# Substitutions in a minibinder against a bacterial restriction endonuclease

Target, a bacterial restriction endonuclease: MAYSDFDLKKVRSTFNLDIIESENLFSYVENVQISAFLSKILKQNVPLALAIGTEKASSELIIINIFLELRRQLNISFFSGIDFNVDKDKGLNGYCDFILSKSPEQFFLDVPIIAVVEARNERITSGGGQCIAEMVAAGIYNQRESKALSCIYGAVTTGHAWKFLKLQDRIIYIDIVDYYINDPSKIIGILTYMINTFDNYSNSPSENQ

Starting binder, a 70-residue minibinder: MTKAERWEYNHDRVVAALQWLNSQGEIDEERKAELAAKYLGQIPEDPDDEFTDEQARRIILAIRREVAAQ

The target site combines a helical patch, including L42, K43, V46, P47, L50 and A51, with loops bearing G53, N121 to R123, T158, H160 and Y180 to N182. The binder meets it mainly through helix 1, with further contacts from helix 3. All structures and binding outcomes here are computational predictions, not assay measurements.

Each variant is built on and compared with the incumbent, the best design so far, which is initially the starting binder. Substitutions always refer to the binder.

## Y9F + Q19N

The Y9F + Q19N variant is predicted to bind less tightly than the incumbent. Without the tyrosine hydroxyl, F9 loses the hydrogen bond to the backbone of target G53. It also leaves target T158, while staying against N121 and E122. The shorter N19 only grazes target N182, where Q19 rested. Either loss could contribute.

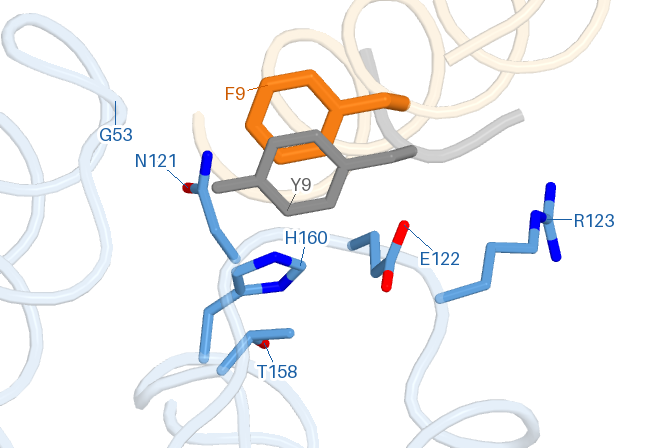
Y9F near target G53, N121, E122 and T158, with the old side chain in gray, the new one in orange and target residues in blue. These views use one predicted model apiece and draw its polar contacts as dashes; the text counts only contacts that most of the models share.

## A16V + L61A

With A16V + L61A, the binder is expected to grip the target less well. V16 keeps alanine's contacts with target L50 and H160 and adds Y180, while A61 gives up a faint contact with target A51. A branched side chain may fit poorly at position 16, or losing leucine may weaken the binder's own core.

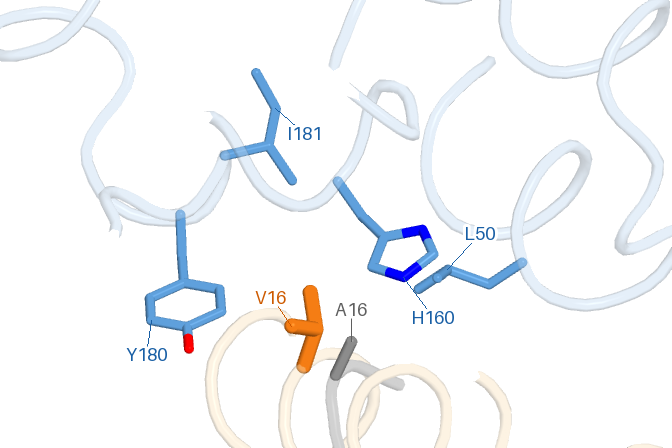
A16V beside target L50, H160, Y180 and I181.

## D12E + A17I

D12E + A17I renders the binder more potent in predicted binding. A17 scarcely reached target L50, whereas I17 lies against both P47 and L50, a nonpolar surface suited to isoleucine. E12 remains at the margin, brushing target H160 as aspartate did, and now A161. The added hydrophobic contact is a plausible cause, though neither substitution is tested alone. This variant becomes the incumbent.

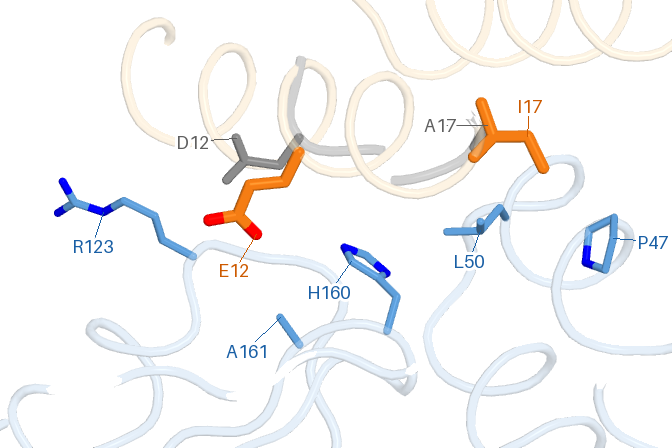
D12E and A17I with target P47, L50, R123, H160 and A161.

## E12H + R13N

E12H + R13N is flagged as probably far looser than the incumbent. The model cannot place this binder reliably, so its contacts cannot be read. In the incumbent, R13 hydrogen-bonds to the backbone of target L50 and A51 and rests against G53. Asparagine may be too short to do so, and histidine also removes the negative charge at position 12.

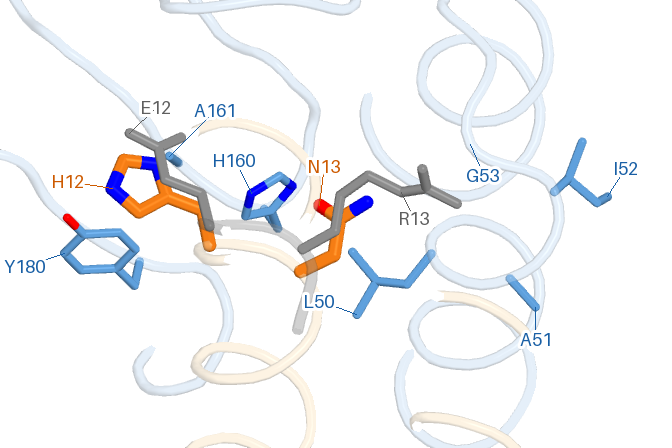
R13N and E12H with target L50 to G53, H160, A161 and Y180.

## E8V + E26L

The computed result for E8V + E26L is poorer binding. V8 still touches target R123 but cannot form glutamate's salt bridge, and L26 loses the slight contact E26 made with target K43. Both substitutions remove an acid near a basic target residue, which may outweigh a new contact between binder M1 and target N121.

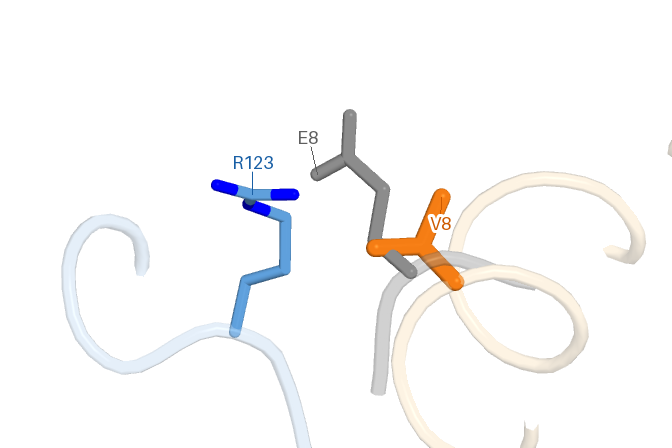
E8V beside target R123.

## I17V + I60V

The modeled complex suggests that I17V + I60V loosens binding. Each position becomes one carbon smaller. V17 retains target L50 but no longer reaches P47, while V60 keeps target A51 and adds L50. Reduced coverage of the proline is the visible loss, consistent with a benefit from isoleucine at position 17, although V60 may also contribute.

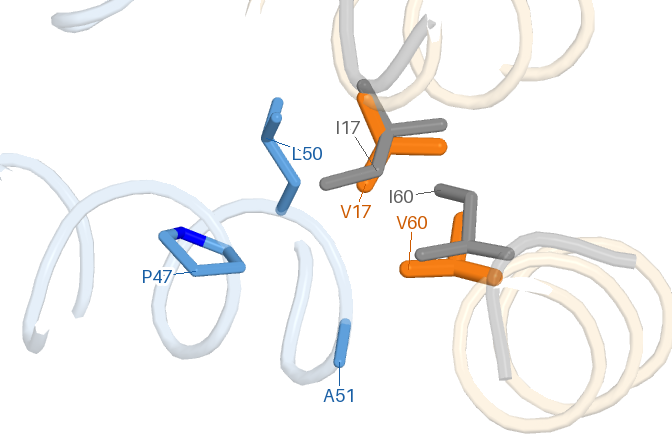
I60V and I17V against target P47, L50 and A51.

## Q19L + R64Q

The Q19L + R64Q variant is predicted to bind more tightly than the incumbent. L19 lies against target N182, as glutamine did. Q64 only skims target P47 and A51, where arginine sat against P47. These contacts do not explain the gain, though leucine's preference for helices may help.

This variant becomes the incumbent. In its model, binder E12 forms a salt bridge with target R123 and a hydrogen bond with H160, while binder E8 has only slight contact with R123. Binder E26 pairs with target K43, and binder L61 rests on target A51.

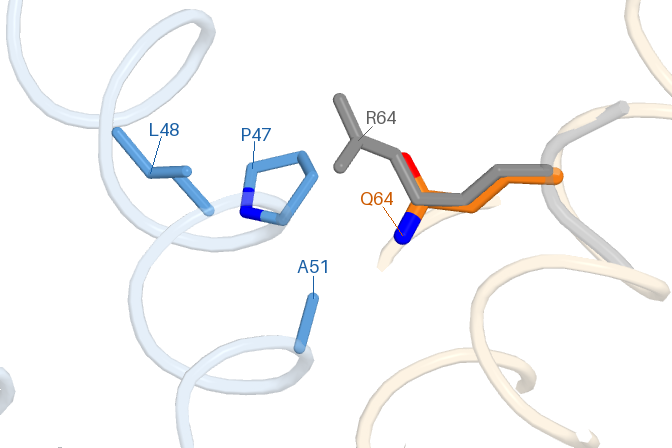
R64Q near target P47, L48 and A51.

## M1D + R13A

With M1D + R13A, the modeled grip on the target is much worse. A13 loses arginine's backbone hydrogen bonds to target L50 and A51, and D1 puts a negative charge near target E122, where methionine made contact. Binder Y9 also loses its bond to target G53, and the salt bridge to target R123 passes from E12 to E8. Both charge repulsion and the loss of an anchor at position 13 are plausible causes.

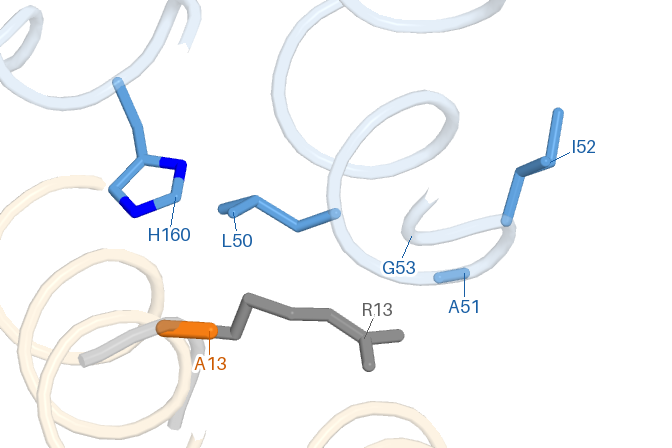
R13A with target L50, A51, I52, G53 and H160.

## M1F + L19Q

M1F + L19Q renders the binder far less potent in predicted binding. No dependable bound arrangement emerges to show what replaces the contacts of M1 with target E122 and L19 with target N182. Earlier incumbents accommodated Q19, which casts suspicion on the bulky F1, but those designs also had R64, so the cause remains open.

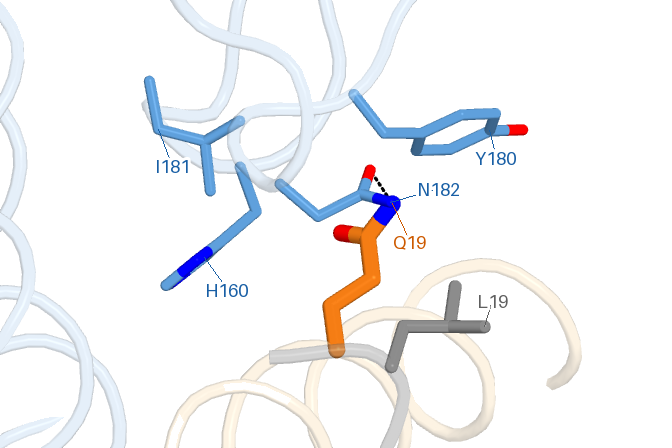
L19Q near target H160, Y180, I181 and N182.

## Y9F + L19I

Y9F + L19I is probably indistinguishable from the incumbent in modeled binding. F9 again lacks the hydrogen bond to target G53, but this time keeps N121, E122 and T158. I19 takes over leucine's contact with target N182, and binder W20 loses target K43. The hydroxyl thus appears dispensable here, so the earlier decline with Y9F + Q19N may owe more to N19 or to the lost T158 contact. The incumbent is retained.

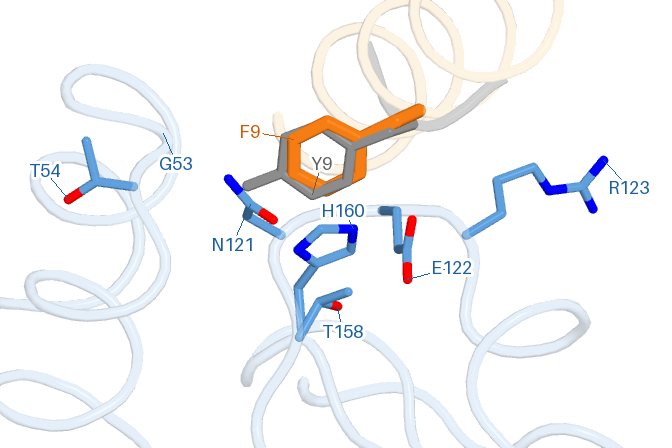
Y9F among target G53, T54, N121 to R123, T158 and H160.

## E12D + Q64L

For E12D + Q64L, computed binding is essentially unaffected. The shorter D12 gives up the salt bridge to target R123, but keeps a hydrogen bond to H160 and adds one to Y180. L64 settles against target P47, which glutamine only skimmed. Binder L19 gains target Y180, while L61 loses target A51. Gains and losses may cancel, and the incumbent stays.

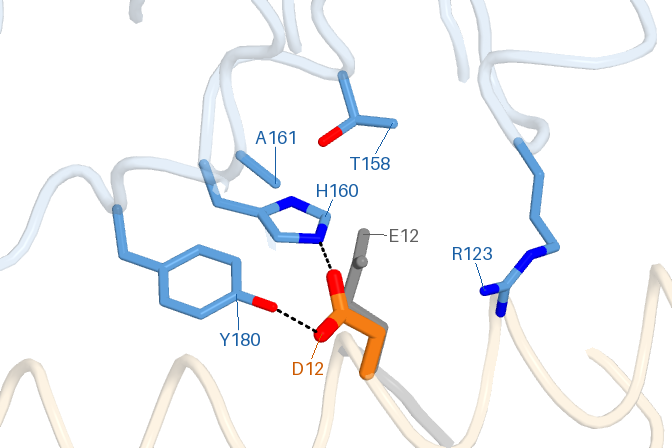
E12D with target R123, T158, H160, A161 and Y180.

## S23R + E26Q

The model suggests that S23R + E26Q weakens binding. R23 keeps serine's contact with target N182, adds a hydrogen bond to its backbone and forms a salt bridge with target D183. The neutral Q26 loses the salt bridge to target K43. The new bonds may not repay that loss and the cost of immobilizing a long, flexible side chain.

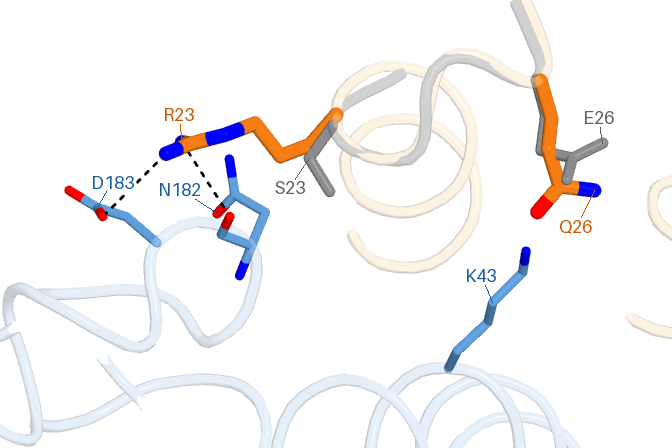
S23R and E26Q with target K43, N182 and D183.

## I60V + L61F

The I60V + L61F variant is predicted to bind less tightly than the incumbent. V60 still meets target L50 and A51, F61 still meets A51, and binder Q64 moves closer to target P47. The contacts offer no explanation. Altered side-chain shapes might disturb how helix 3 sits against the rest of the binder.

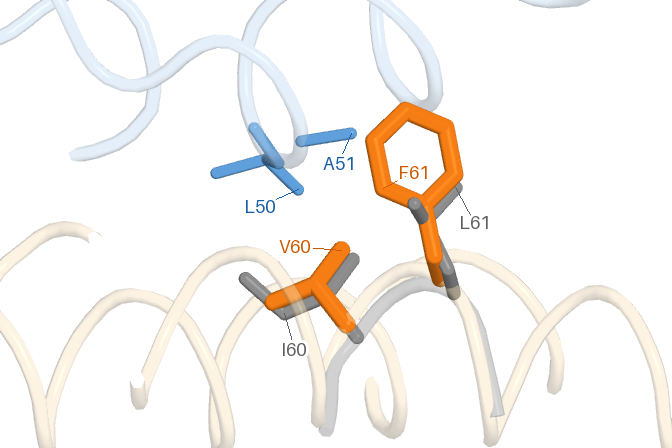
I60V and L61F beside target L50 and A51.

## R13V + L19H

With R13V + L19H, the binder is expected to hold the target far less well. V13 touches target L50, but its side chain cannot donate arginine's hydrogen bonds. H19 makes only glancing contact with target N182. Binder Y9 loses its bond to target G53 and gains contact with R123 and H160. This shift suggests that R13 helps position its neighbors, though H19 may add to the decline.

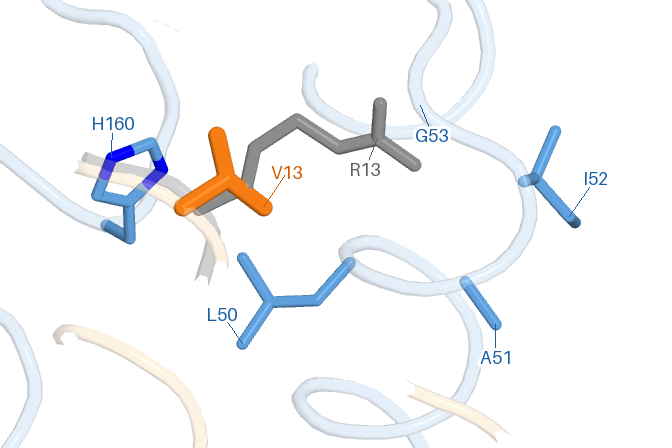
R13V with target L50 to G53 and H160.

## E5L + R57Y

E5L + R57Y lowers the predicted binding potency. L5 removes a negative charge near target E122, which should be helpful, and brushes target R123. Y57 stays against target A51 but loses arginine's hydrogen bonds to the backbone of A51 and I52, and binder L61 also leaves A51. The lost bonds are the likelier cause, despite a new one from binder R6 to the backbone of target N121.

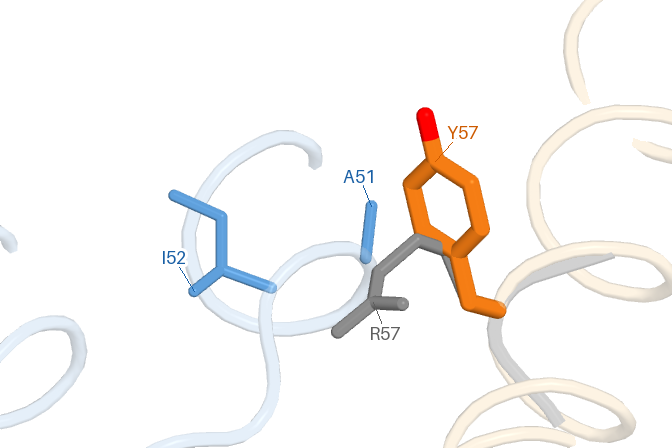
R57Y beside target A51 and I52.

## R13Q + I17L

R13Q + I17L is flagged as probably much looser than the incumbent. Q13 can donate hydrogen bonds, yet it only grazes target L50, G53 and H160, suggesting that polarity cannot replace arginine's reach and charge. L17 keeps target L50 but, like valine, misses P47. Binder Y9 and R57 also lose their bonds to the backbone of target G53 and I52, respectively.

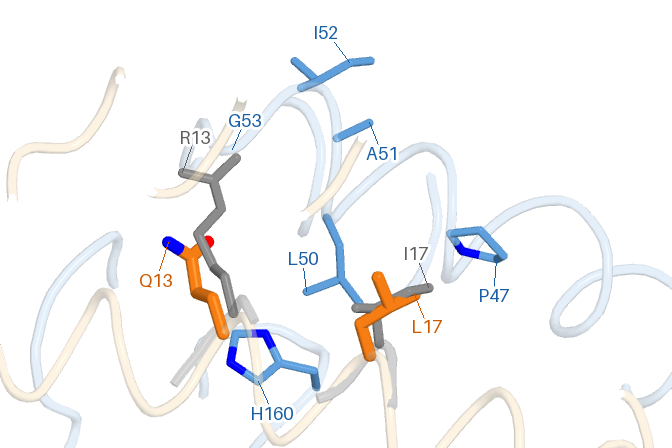
R13Q and I17L with target P47, L50 to G53 and H160.

## E5K + E8D

The computed result for E5K + E8D is little change in binding. K5 removes the like-charge pairing with target E122 but finds no lasting partner. D8 lies against target R123, which E8 only brushes in the incumbent, and binder R6 gains a hydrogen bond to the backbone of target N121. This edge of the interface seems tolerant of these changes, and the incumbent is kept.

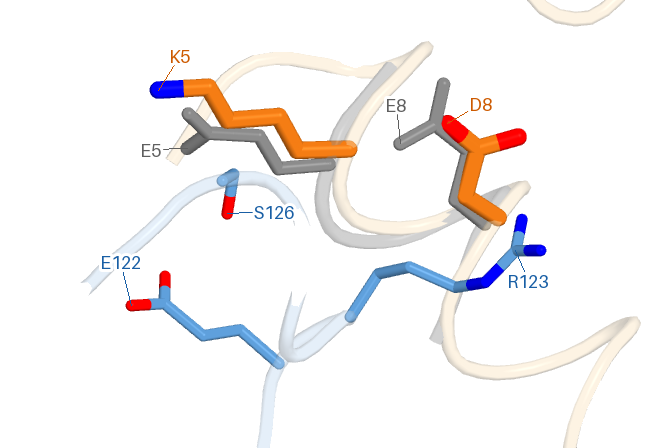
E8D and E5K near target E122, R123 and S126.

## E8L + R13Q

The modeled complex suggests that E8L + R13Q greatly loosens binding. L8 makes closer contact with target R123 than E8 did, but Q13 again fails to bond to the backbone of target L50 and A51. Binder Y9 loses target G53 and T158, and E12 loses its hydrogen bond to target H160. A similar decline with a different accompanying substitution points to R13Q as the likely shared cause.

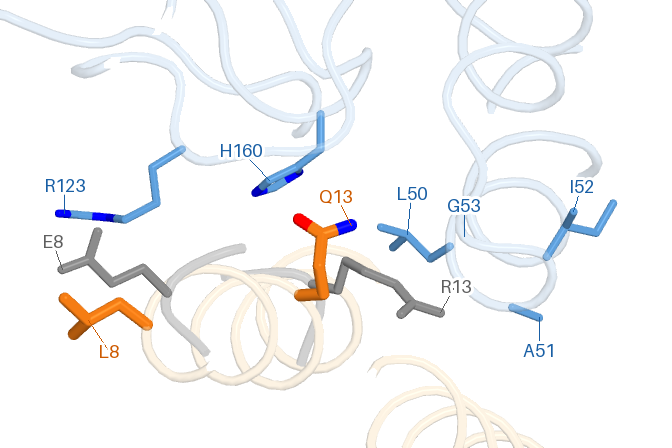
R13Q and E8L with target L50 to G53, R123 and H160.

## Final design

The best design carries D12E + A17I + Q19L + R64Q. It is predicted to bind far more tightly than the starting binder, and its interface is modeled with confidence.

Final sequence: MTKAERWEYNHERVVAILLWLNSQGEIDEERKAELAAKYLGQIPEDPDDEFTDEQARRIILAIQREVAAQ

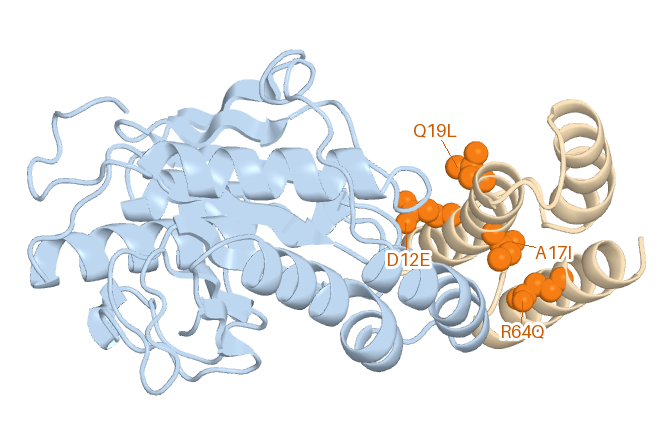
The final complex, with the target in pale blue, the binder in pale orange and side chains that differ from the start as orange spheres.

## What the predictions favor at this site

The predictions favor arginines that hydrogen-bond to the target backbone from L50 to I52. Binder R13 is the clearest case: every variant replacing it, whether with asparagine, alanine, valine or glutamine, fares far worse, although each carries a second substitution. R57 appears to play a related role from helix 3.

Beside them, the target's nonpolar P47, L50 and A51 favor well-fitted hydrophobic side chains. The best design has isoleucine at binder position 17, which reaches P47 where valine and leucine do not, along with a small A16, I60 and L61. Binder W20 spans target L42, K43, V46, P47, I181 and N182, but is never substituted, so its importance is inferred from contacts alone.

Toward the loops, the models accept an aromatic ring at binder position 9, either acid at 12 near target H160, and leucine or isoleucine at 19 against target N182. They also favor keeping E26 opposite target K43. Positions 5 and 64 appear more permissive.

Changes to avoid, on this paired evidence, are replacing R13 or R57, shrinking I17 or I60, removing the acid at 26, and exchanging M1 for aspartate or phenylalanine. Extra contacts alone are a poor guide, since V16 and R23 both add them in variants predicted to bind less tightly.